A tryptophan on a helix is the landmark of this binding site on the U-box domain of Arabidopsis thaliana U-box domain-containing protein 28. Around it, loops present prolines and aliphatic side chains to the binder, a nanobody (VHH).

Target sequence: TVPCFFKCPISLDVMKSPVSLSTGVTYDRVSIQRWLDDGNNTCPATMQILQNKEFVPNLTLHRLIDHWSDSINRR

Starting nanobody: QVQLVESGGGLVQPGGSLRLSCAASGFTISNNAMTWVRQAPGKGPEWIATIYPGGNLFYDDSTKGRFTISRDNAKNTLYLQMTSLKPEDTALYYCAKLRYYFGGGSGVEIEYRGPGTQVTVSS

Predicted structure:
């Protein structure tokens, strides 16, 4: 089973490039970028209005997802 | 207590249309992220569309343009309008209330779901 913490709150799929908003919520880069490009100015999970559209990579989560993915997909 | 009850499924010919309904009780759908999911036999669940408390929408690419999510807040009911149906759309369709995780980790899971309504697309 896919851990719930690895799923993007927007796409509901495993994140490939997790990025965090200033609200502390992490999304897949493609999904949150599309959300913002569509004209939305809110964090989908918290409904907070974003002061800016910046997001930063969540490297720890990315490594955890990669490790998990390697453990189930190796071989 | 929370309940989600889907309806509107059935047998339909390719190219046809159906509107699925999801009647919610025990919580207010407009205050929550609500999603439609389908699952065909032998396959994992497939997310279709989500409507967020503010009315914002997100669609999965696989059905984008053919399926439309909506809600009627007065009836506390979620809808999925399906058009141009294809045999590969055959599945059990269910609605779900999402729970988000915040803080240092983030994520999402289905908190509550209904039993689903069967959609079968066949000549």
């Amino acid at each position: 089973t896919v851990p719930c913490f690895f799923k993007c709150p927007i796409s509901l799929d495993v994140m490939k490039s997790p990025v965090s908003l200033s609200t502390g919520v992490t999304y897949d880069r493609v999904s949150i970028q599309r959300w913002l490009d569509d004209g939305n100015n809110t964090c989908p999970a918290t409904m907070q209005i974003l002061q800016n559209k910046e997001f930063v990579p969540n490297l720890t989560l990315h490594r955890l997802i990669d490790h998990w993915s390697d453990s189930i997909n190796r071989r | 207590q929370v309940q989600l009850v889907e309806s509107g499924g059935g047998l339909v010919q390719p190219g046809g249309s159906l509107r699925l309904s999801c009647a919610a009780s025990g919580f207010t759908i407009s205050n929550n992220a609500m999603t439609w999911v389908r699952q065909a036999p032998g396959k994992g669940p497939e997310w279709i569309a989500t409507i967020y408390p503010g009315g914002n929408l997100f669609y999965d690419d696989s059905t984008k343009g053919r399926f439309t999510i909506s809600r009627d807040n007065a009836k506390n009911t979620l809808y999925l309008q399906m058009t141009s149906l294809k045999p590969e759309d055959t599945a059990l369709y269910y609605c779900a209330k999402l729970r988000y995780y915040f803080g240092g980790g983030s994520g999402v899971e289905i908190e509550y779901r209904g039993p689903g309504t069967q959609v079968t697309v066949s000549s």

Every structure here, and every gain or loss in binding, was computed rather than measured. Numbering runs sequentially along each chain, with no antibody scheme applied.

In the starting model, the binder's CDR2 met that tryptophan, target W35, while CDR3 reached across target C4, P9, V25 and A45. From the framework, W47 lay against target L12 and D61 formed a salt bridge with target R34. Each variant was compared with its parent sequence, the best design up to that point.

## Y100D+Y101F

The CDR3 pair Y100D+Y101F was predicted to destabilize the complex. In the parent, Y100 rested on target P9 and A45, and Y101 on target C4 and F5. The variant could not be placed reliably. Phenylalanine keeps a ring, so a charged aspartate facing nonpolar residues seems the likelier cause, though neither mutation was tested alone.

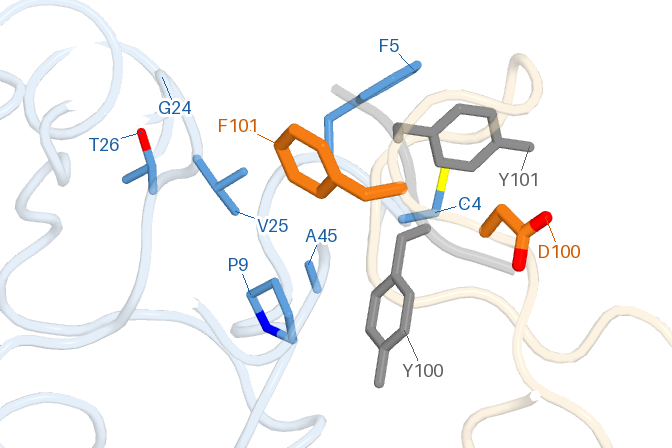
Y100D and Y101F laid onto the parent's pose near target C4, F5, P9 and A45, with old side chains gray, new ones orange and target residues blue. Each close-up shows one of several predicted models, with close polar atoms joined by dashes; the text follows the consensus of the predictions, so the two can differ.

## N56D+Y100S

With N56D+Y100S, the nanobody was predicted to bind more weakly. N56, in CDR2, had touched target W35 and hydrogen-bonded to target N40. No dependable structure emerged, but aspartate lacks the amide's donor group, and serine is probably too small to cover target P9 as tyrosine did.

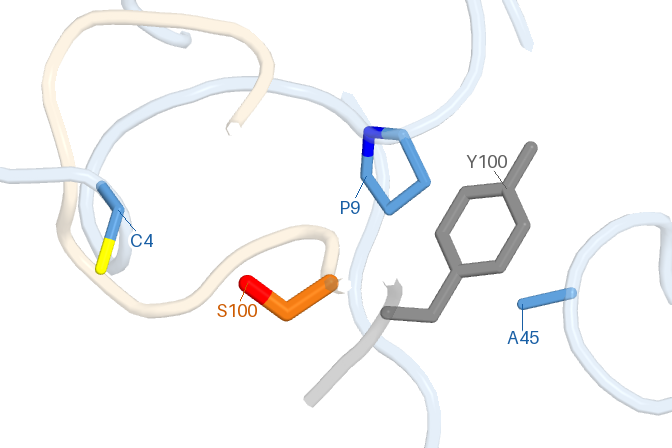
Y100S superimposed on the parent's pose, with target C4, P9 and A45.

## Y52F+N56T+Y101V

Combining Y52F+N56T+Y101V was predicted to weaken binding. Y52, in CDR2, had hydrogen-bonded to the backbone of target P9 while leaning on target W35 and P44. Phenylalanine cannot make that bond, threonine shortens the reach toward target N40, and valine removes a ring from target C4 and F5. With the new pose uncertain, any of these could have contributed.

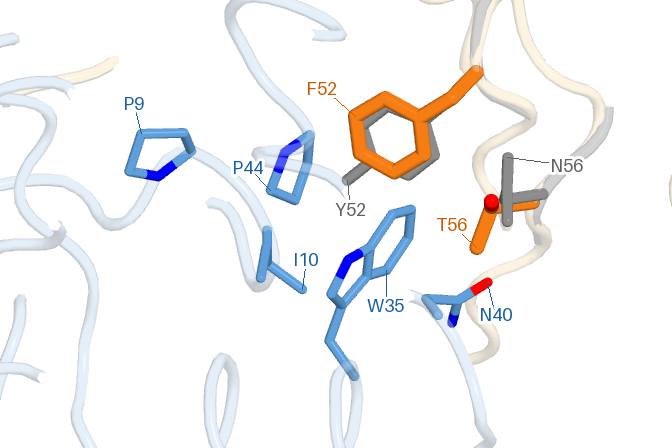
Y52F and N56T overlaid on the parent's pose beside target P9, W35, N40 and P44.

## Y52W

The single mutation Y52W was predicted to stabilize the complex and was carried forward. Tryptophan kept the contacts with target W35 and P44, added target I10, and hydrogen-bonded to the target backbone at P44 instead of P9. The larger indole probably filled this hydrophobic patch better while still offering a donor. The gain came even though binder T35 lost contact with target L12.

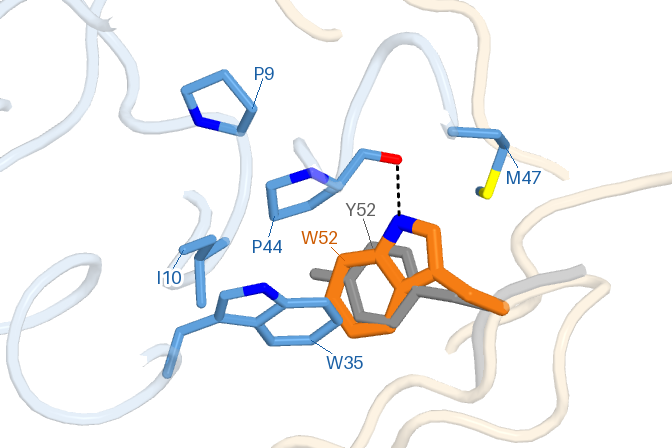
Y52W among target P9, I10, W35, P44 and M47.

## P53N+G105H+V108D

The variant P53N+G105H+V108D was predicted to bind far more weakly. In the parent, P53 of CDR2 met target M47, and G105 of CDR3 grazed target G24. Binder V108 paired its backbone with target C4 and lay against target K7, P9 and L12. Burying a carboxylate there could be costly, although three mutations and an unresolved pose leave the cause open.

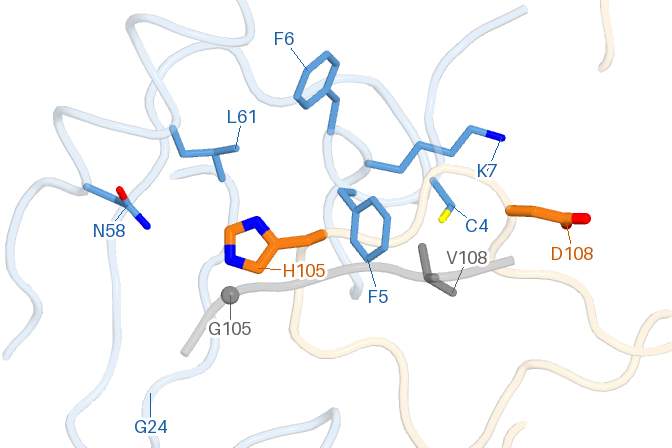
V108D and G105H placed on the parent's pose near target C4, F5, K7 and G24.

## N56I+F102H+S106F

For N56I+F102H+S106F, the prediction was a strongly destabilized complex, with no trustworthy geometry. Isoleucine cannot reproduce the hydrogen bond from N56 to target N40. In CDR3, F102 had contacted target A45 and T46, and S106 had bonded to the backbone of target T26. Phenylalanine at 106 removes that hydroxyl and may crowd the target's strand.

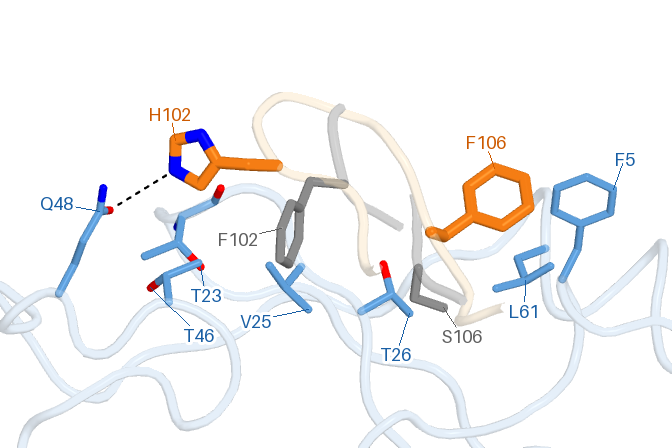
S106F and F102H with target F5, V25, T26 and T46.

## F58W+Y100E+V108A

Together, F58W+Y100E+V108A were predicted to destabilize the complex. In CDR2, W58 retained target I10, S31 and R34 and exchanged target S11 for W35. E100 found no lasting partner, whereas the tyrosine had covered target P9 and A45 and bonded to the P9 backbone. A108 kept its backbone bond to target C4 but no longer reached target P9 or L12.

Elsewhere, CDR3 rearranged. G105 gained a backbone bond to target T26, S106 switched its bond from target T26 to F5, and Y101 and F102 let go of target C4 and T46, respectively. Uncovering target P9 plausibly outweighed the new contacts.

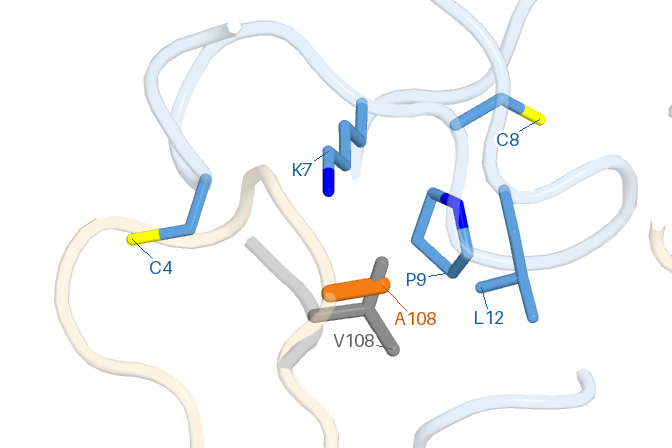
V108A beside target C4, K7, P9 and L12.

## Y100R

On its own, Y100R was predicted to weaken binding sharply. The arginine's contacts could not be established, but the loss belongs to this one position. A flexible, charged side chain is presumably a poor substitute for a flat ring over target P9 and A45, even though it can donate hydrogen bonds.

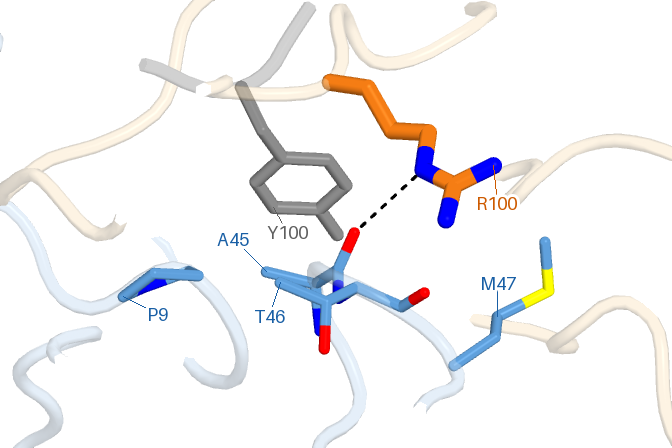
Y100R with target P9, A45, T46 and M47.

## F102N+S106G

The CDR3 variant F102N+S106G was predicted to bind more tightly and became the parent sequence. Both positions gave up contacts: N102 held nothing consistently, where phenylalanine had met target A45 and T46, and G106 only brushed target F5, M15 and T26, without serine's hydrogen bond. However, binder G107 gained a main-chain hydrogen bond with target K7, and framework K64 no longer sat near the like charge of target R34. Glycine may have let the loop settle closer, but the two mutations were not separated.

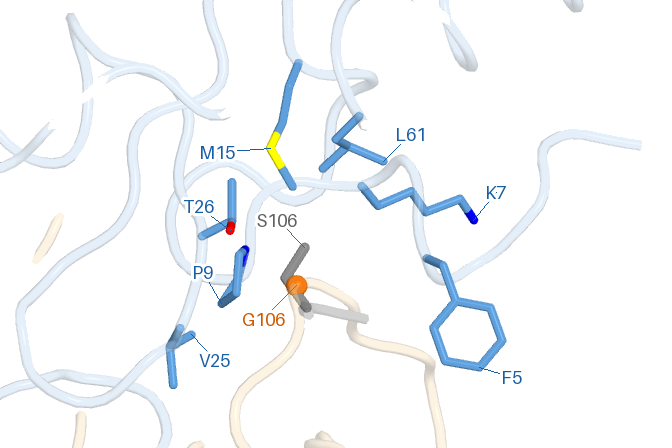
S106G near target F5, K7, M15, V25 and T26.

## F58M+Y100V+V108I

Introducing F58M+Y100V+V108I was predicted to destabilize the complex severely, and left its arrangement undefined. The variant lost the ring of F58, which had faced target I10, S31 and R34, and that of Y100 over target P9, while enlarging V108. All three replacements are hydrophobic, which suggests that shape matters here as well as nonpolar character.

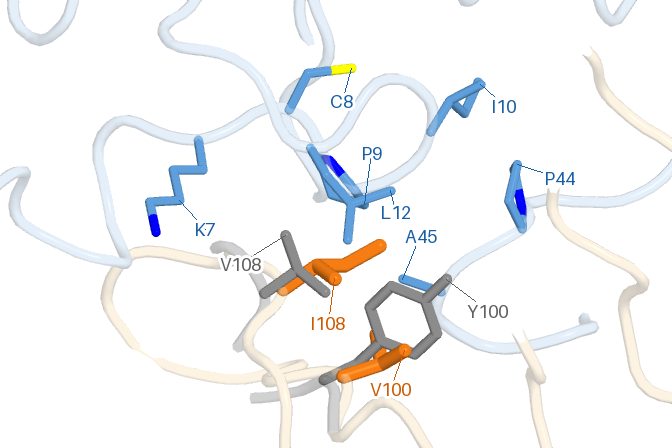
V108I and Y100V mapped onto the parent's pose with target K7, P9, L12 and A45.

## N56D

N56D alone was predicted to make the nanobody bind much more weakly. Asparagine had lain against target W35 and hydrogen-bonded to target N40. Aspartate is nearly the same size, so the added charge or the missing donor is the likely explanation, though no reliable model showed which.

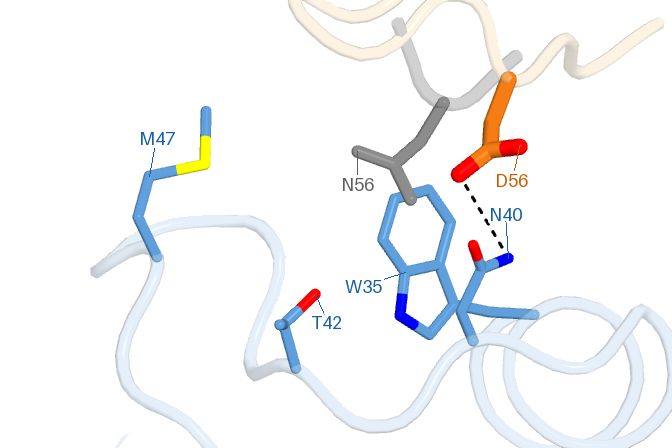
N56D next to target W35, N40, T42 and M47.

## W52I+G107I

The pair W52I+G107I was predicted to destabilize the complex greatly. W52 had spanned target I10, W35, P44 and M47, and isoleucine offers neither that breadth nor a donor for the P44 backbone. A branched side chain at 107 might also disturb the backbone pairing with target K7. Both ideas rest on the parent's structure, since the variant's was uncertain.

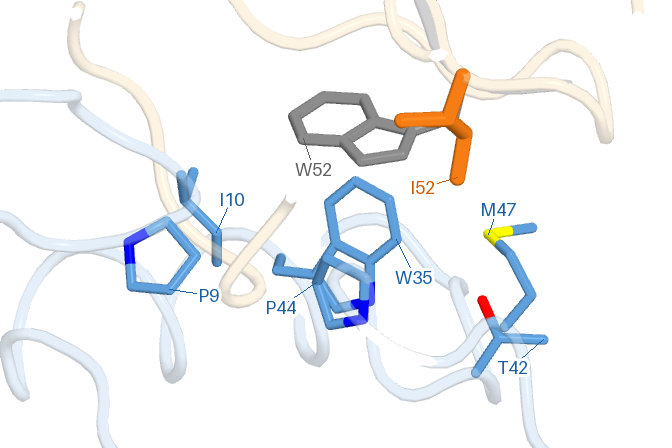
W52I set onto the parent's pose among target I10, W35, P44 and M47.

## N56T+G106S

With N56T+G106S, predicted binding was far weaker, and no clear binding mode emerged. Threonine may be too short to replace asparagine's bond to target N40. Serine restored the starting residue at 106, where glycine had skimmed target F5, M15 and T26, and could have undone the loop's adjustment. Their shares of the loss are unknown.

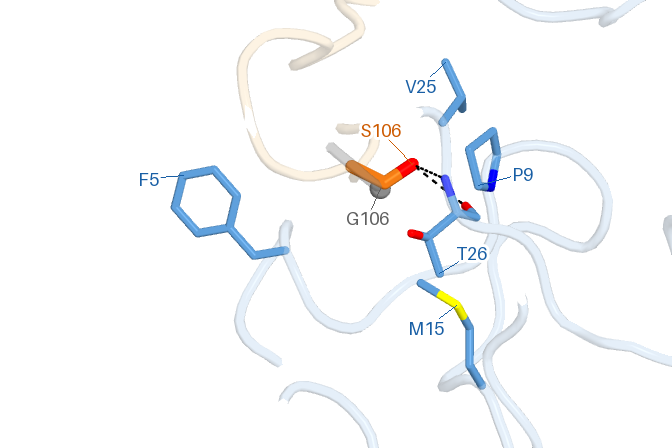
G106S with target F5, M15, V25 and T26.

## W52A+G106T+V108I

The triple mutant W52A+G106T+V108I was predicted to bind much more weakly. Alanine removes nearly all of the side chain that had covered target I10, W35 and P44. The other mutations add bulk where CDR3 ran close to target T26 and K7. A gap in one place and crowding in another would fit, although the variant could not be positioned with confidence.

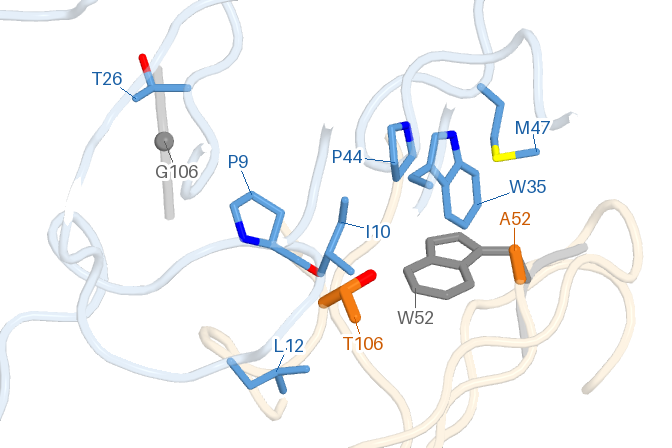
W52A and G106T overlaid on the parent's pose near target I10, T26, W35 and P44.

## F58N+G107W

F58N+G107W was predicted to destabilize the complex markedly. Asparagine put a small polar group where a ring had met target I10, S31 and R34. Tryptophan put the largest side chain where glycine had paired with the backbone of target K7. Lacking a credible pose, one can only suspect that it obstructed that close approach.

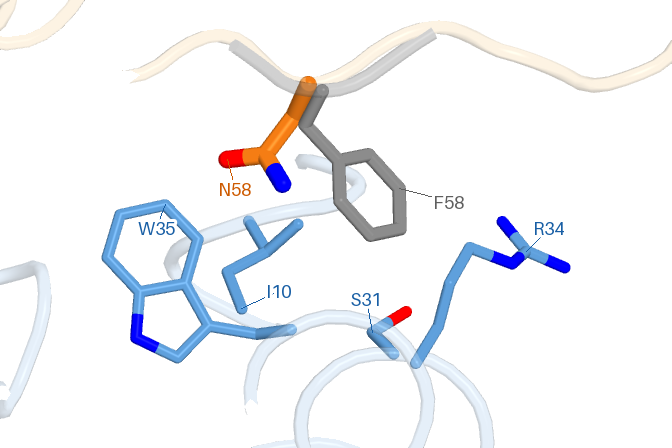
F58N facing target I10, S31, R34 and W35.

## G104W+E109V

In CDR3, G104W+E109V was predicted to weaken binding greatly, and gave no settled structure. G104 had made only glancing contact with target G24 and T26, as had E109 with target C4. Such light contacts do not explain the loss; an altered loop conformation is one possibility.

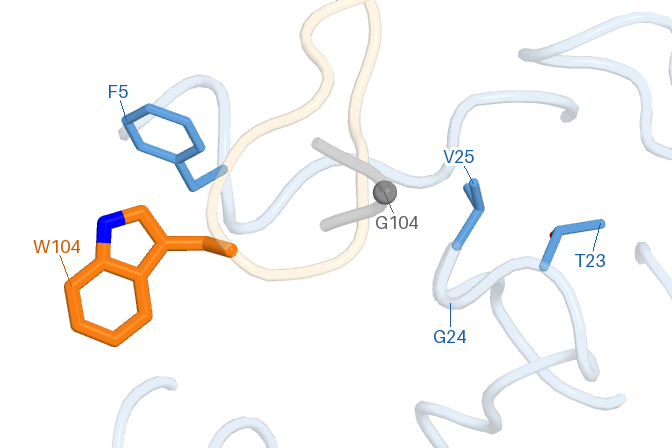
G104W superimposed on the parent's pose by target F5, T23, G24 and V25.

## G104N+G107L

Replacing two glycines, G104N+G107L, was predicted to leave the complex far less stable. G104 had sat lightly against the target's strand, and G107 had bonded to target K7. The new contacts were indeterminate, but glycine allows backbone angles that other residues disfavor, and this loop may depend on them.

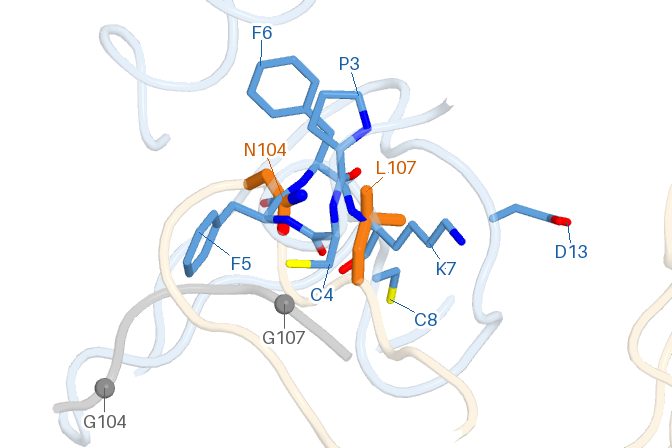
G107L and G104N laid onto the parent's pose near target C4, F5, K7 and D13.

## Y59W+Y100W

The variant Y59W+Y100W was predicted to bind far more weakly, with its orientation unresolved. Y59, in CDR2, had bonded to target R34 through its backbone, which another side chain could in principle preserve. Y100 had used both ring and hydroxyl at target P9, so a poorly fitting indole there is plausible, though unproven.

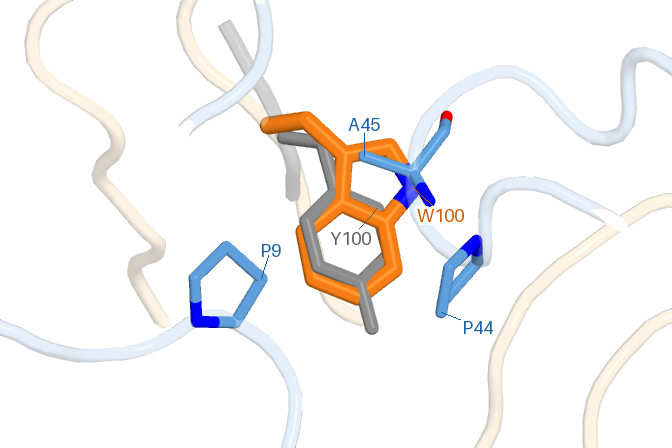
Y100W beside target P9, P44 and A45.

## L57T+F58L+Y59L

Three adjacent CDR2 mutations, L57T+F58L+Y59L, were predicted to stabilize the complex and were kept. T57 lost leucine's faint contact with target W35. L58 held target R34 but released I10 and S31, and L59 preserved the backbone bond to target R34. Framework W47 now lay against target I10 and S11, perhaps because the smaller residue at 58 made room.

Against that, binder W47 and Y100 lost their hydrogen bonds to the target backbone, and binder K64 again approached target R34. The contacts therefore do not fully explain the gain, and no single mutation can be credited.

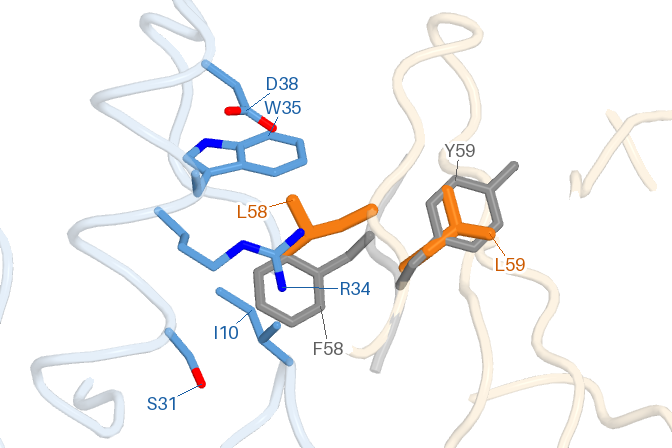
F58L and Y59L with target I10, S31, R34, W35 and D38.

## The resulting design

The best design carried Y52W+L57T+F58L+Y59L+F102N+S106G. It was predicted to bind far more tightly than the starting nanobody, with moderate confidence in the modelled interface.

Final sequence: QVQLVESGGGLVQPGGSLRLSCAASGFTISNNAMTWVRQAPGKGPEWIATIWPGGNTLLDDSTKGRFTISRDNAKNTLYLQMTSLKPEDTALYYCAKLRYYNGGGGGVEIEYRGPGTQVTVSS

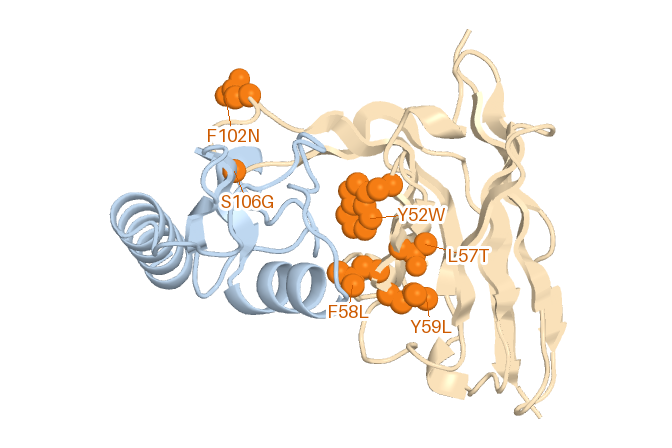
The whole final complex, with the target pale blue, the binder pale orange and the side chains that differ from the start as orange spheres.

## What this target wants

The predictions favored broad aromatic side chains on the target's nonpolar patches, with a neutral amide beside them. Single mutations supported three binder positions: tryptophan at 52, covering target I10, W35, P44 and M47 and bonding to the P44 backbone; asparagine at 56, against target W35 and N40; and tyrosine at 100, over target P9 and A45.

On the less direct evidence of combined mutations, they favored glycines at binder 104 to 107 and valine at 108. In the final model that stretch made backbone bonds to target T26, K7 and C4, with the valine against target P9 and L12. Binder W47, L98 and Y101 supplied further nonpolar contact. Target R34 was held by binder L58, the backbone of L59 and a salt bridge from D61, and rings were dispensable at binder 58, 59 and 102.

The predictions argued against aspartate at 56 and against charge at 100, where every variant lacking tyrosine fared worse. More tentatively, they disfavored small or aliphatic residues at 52, replacing the valine at 108, and adding side chains to the glycine run of CDR3.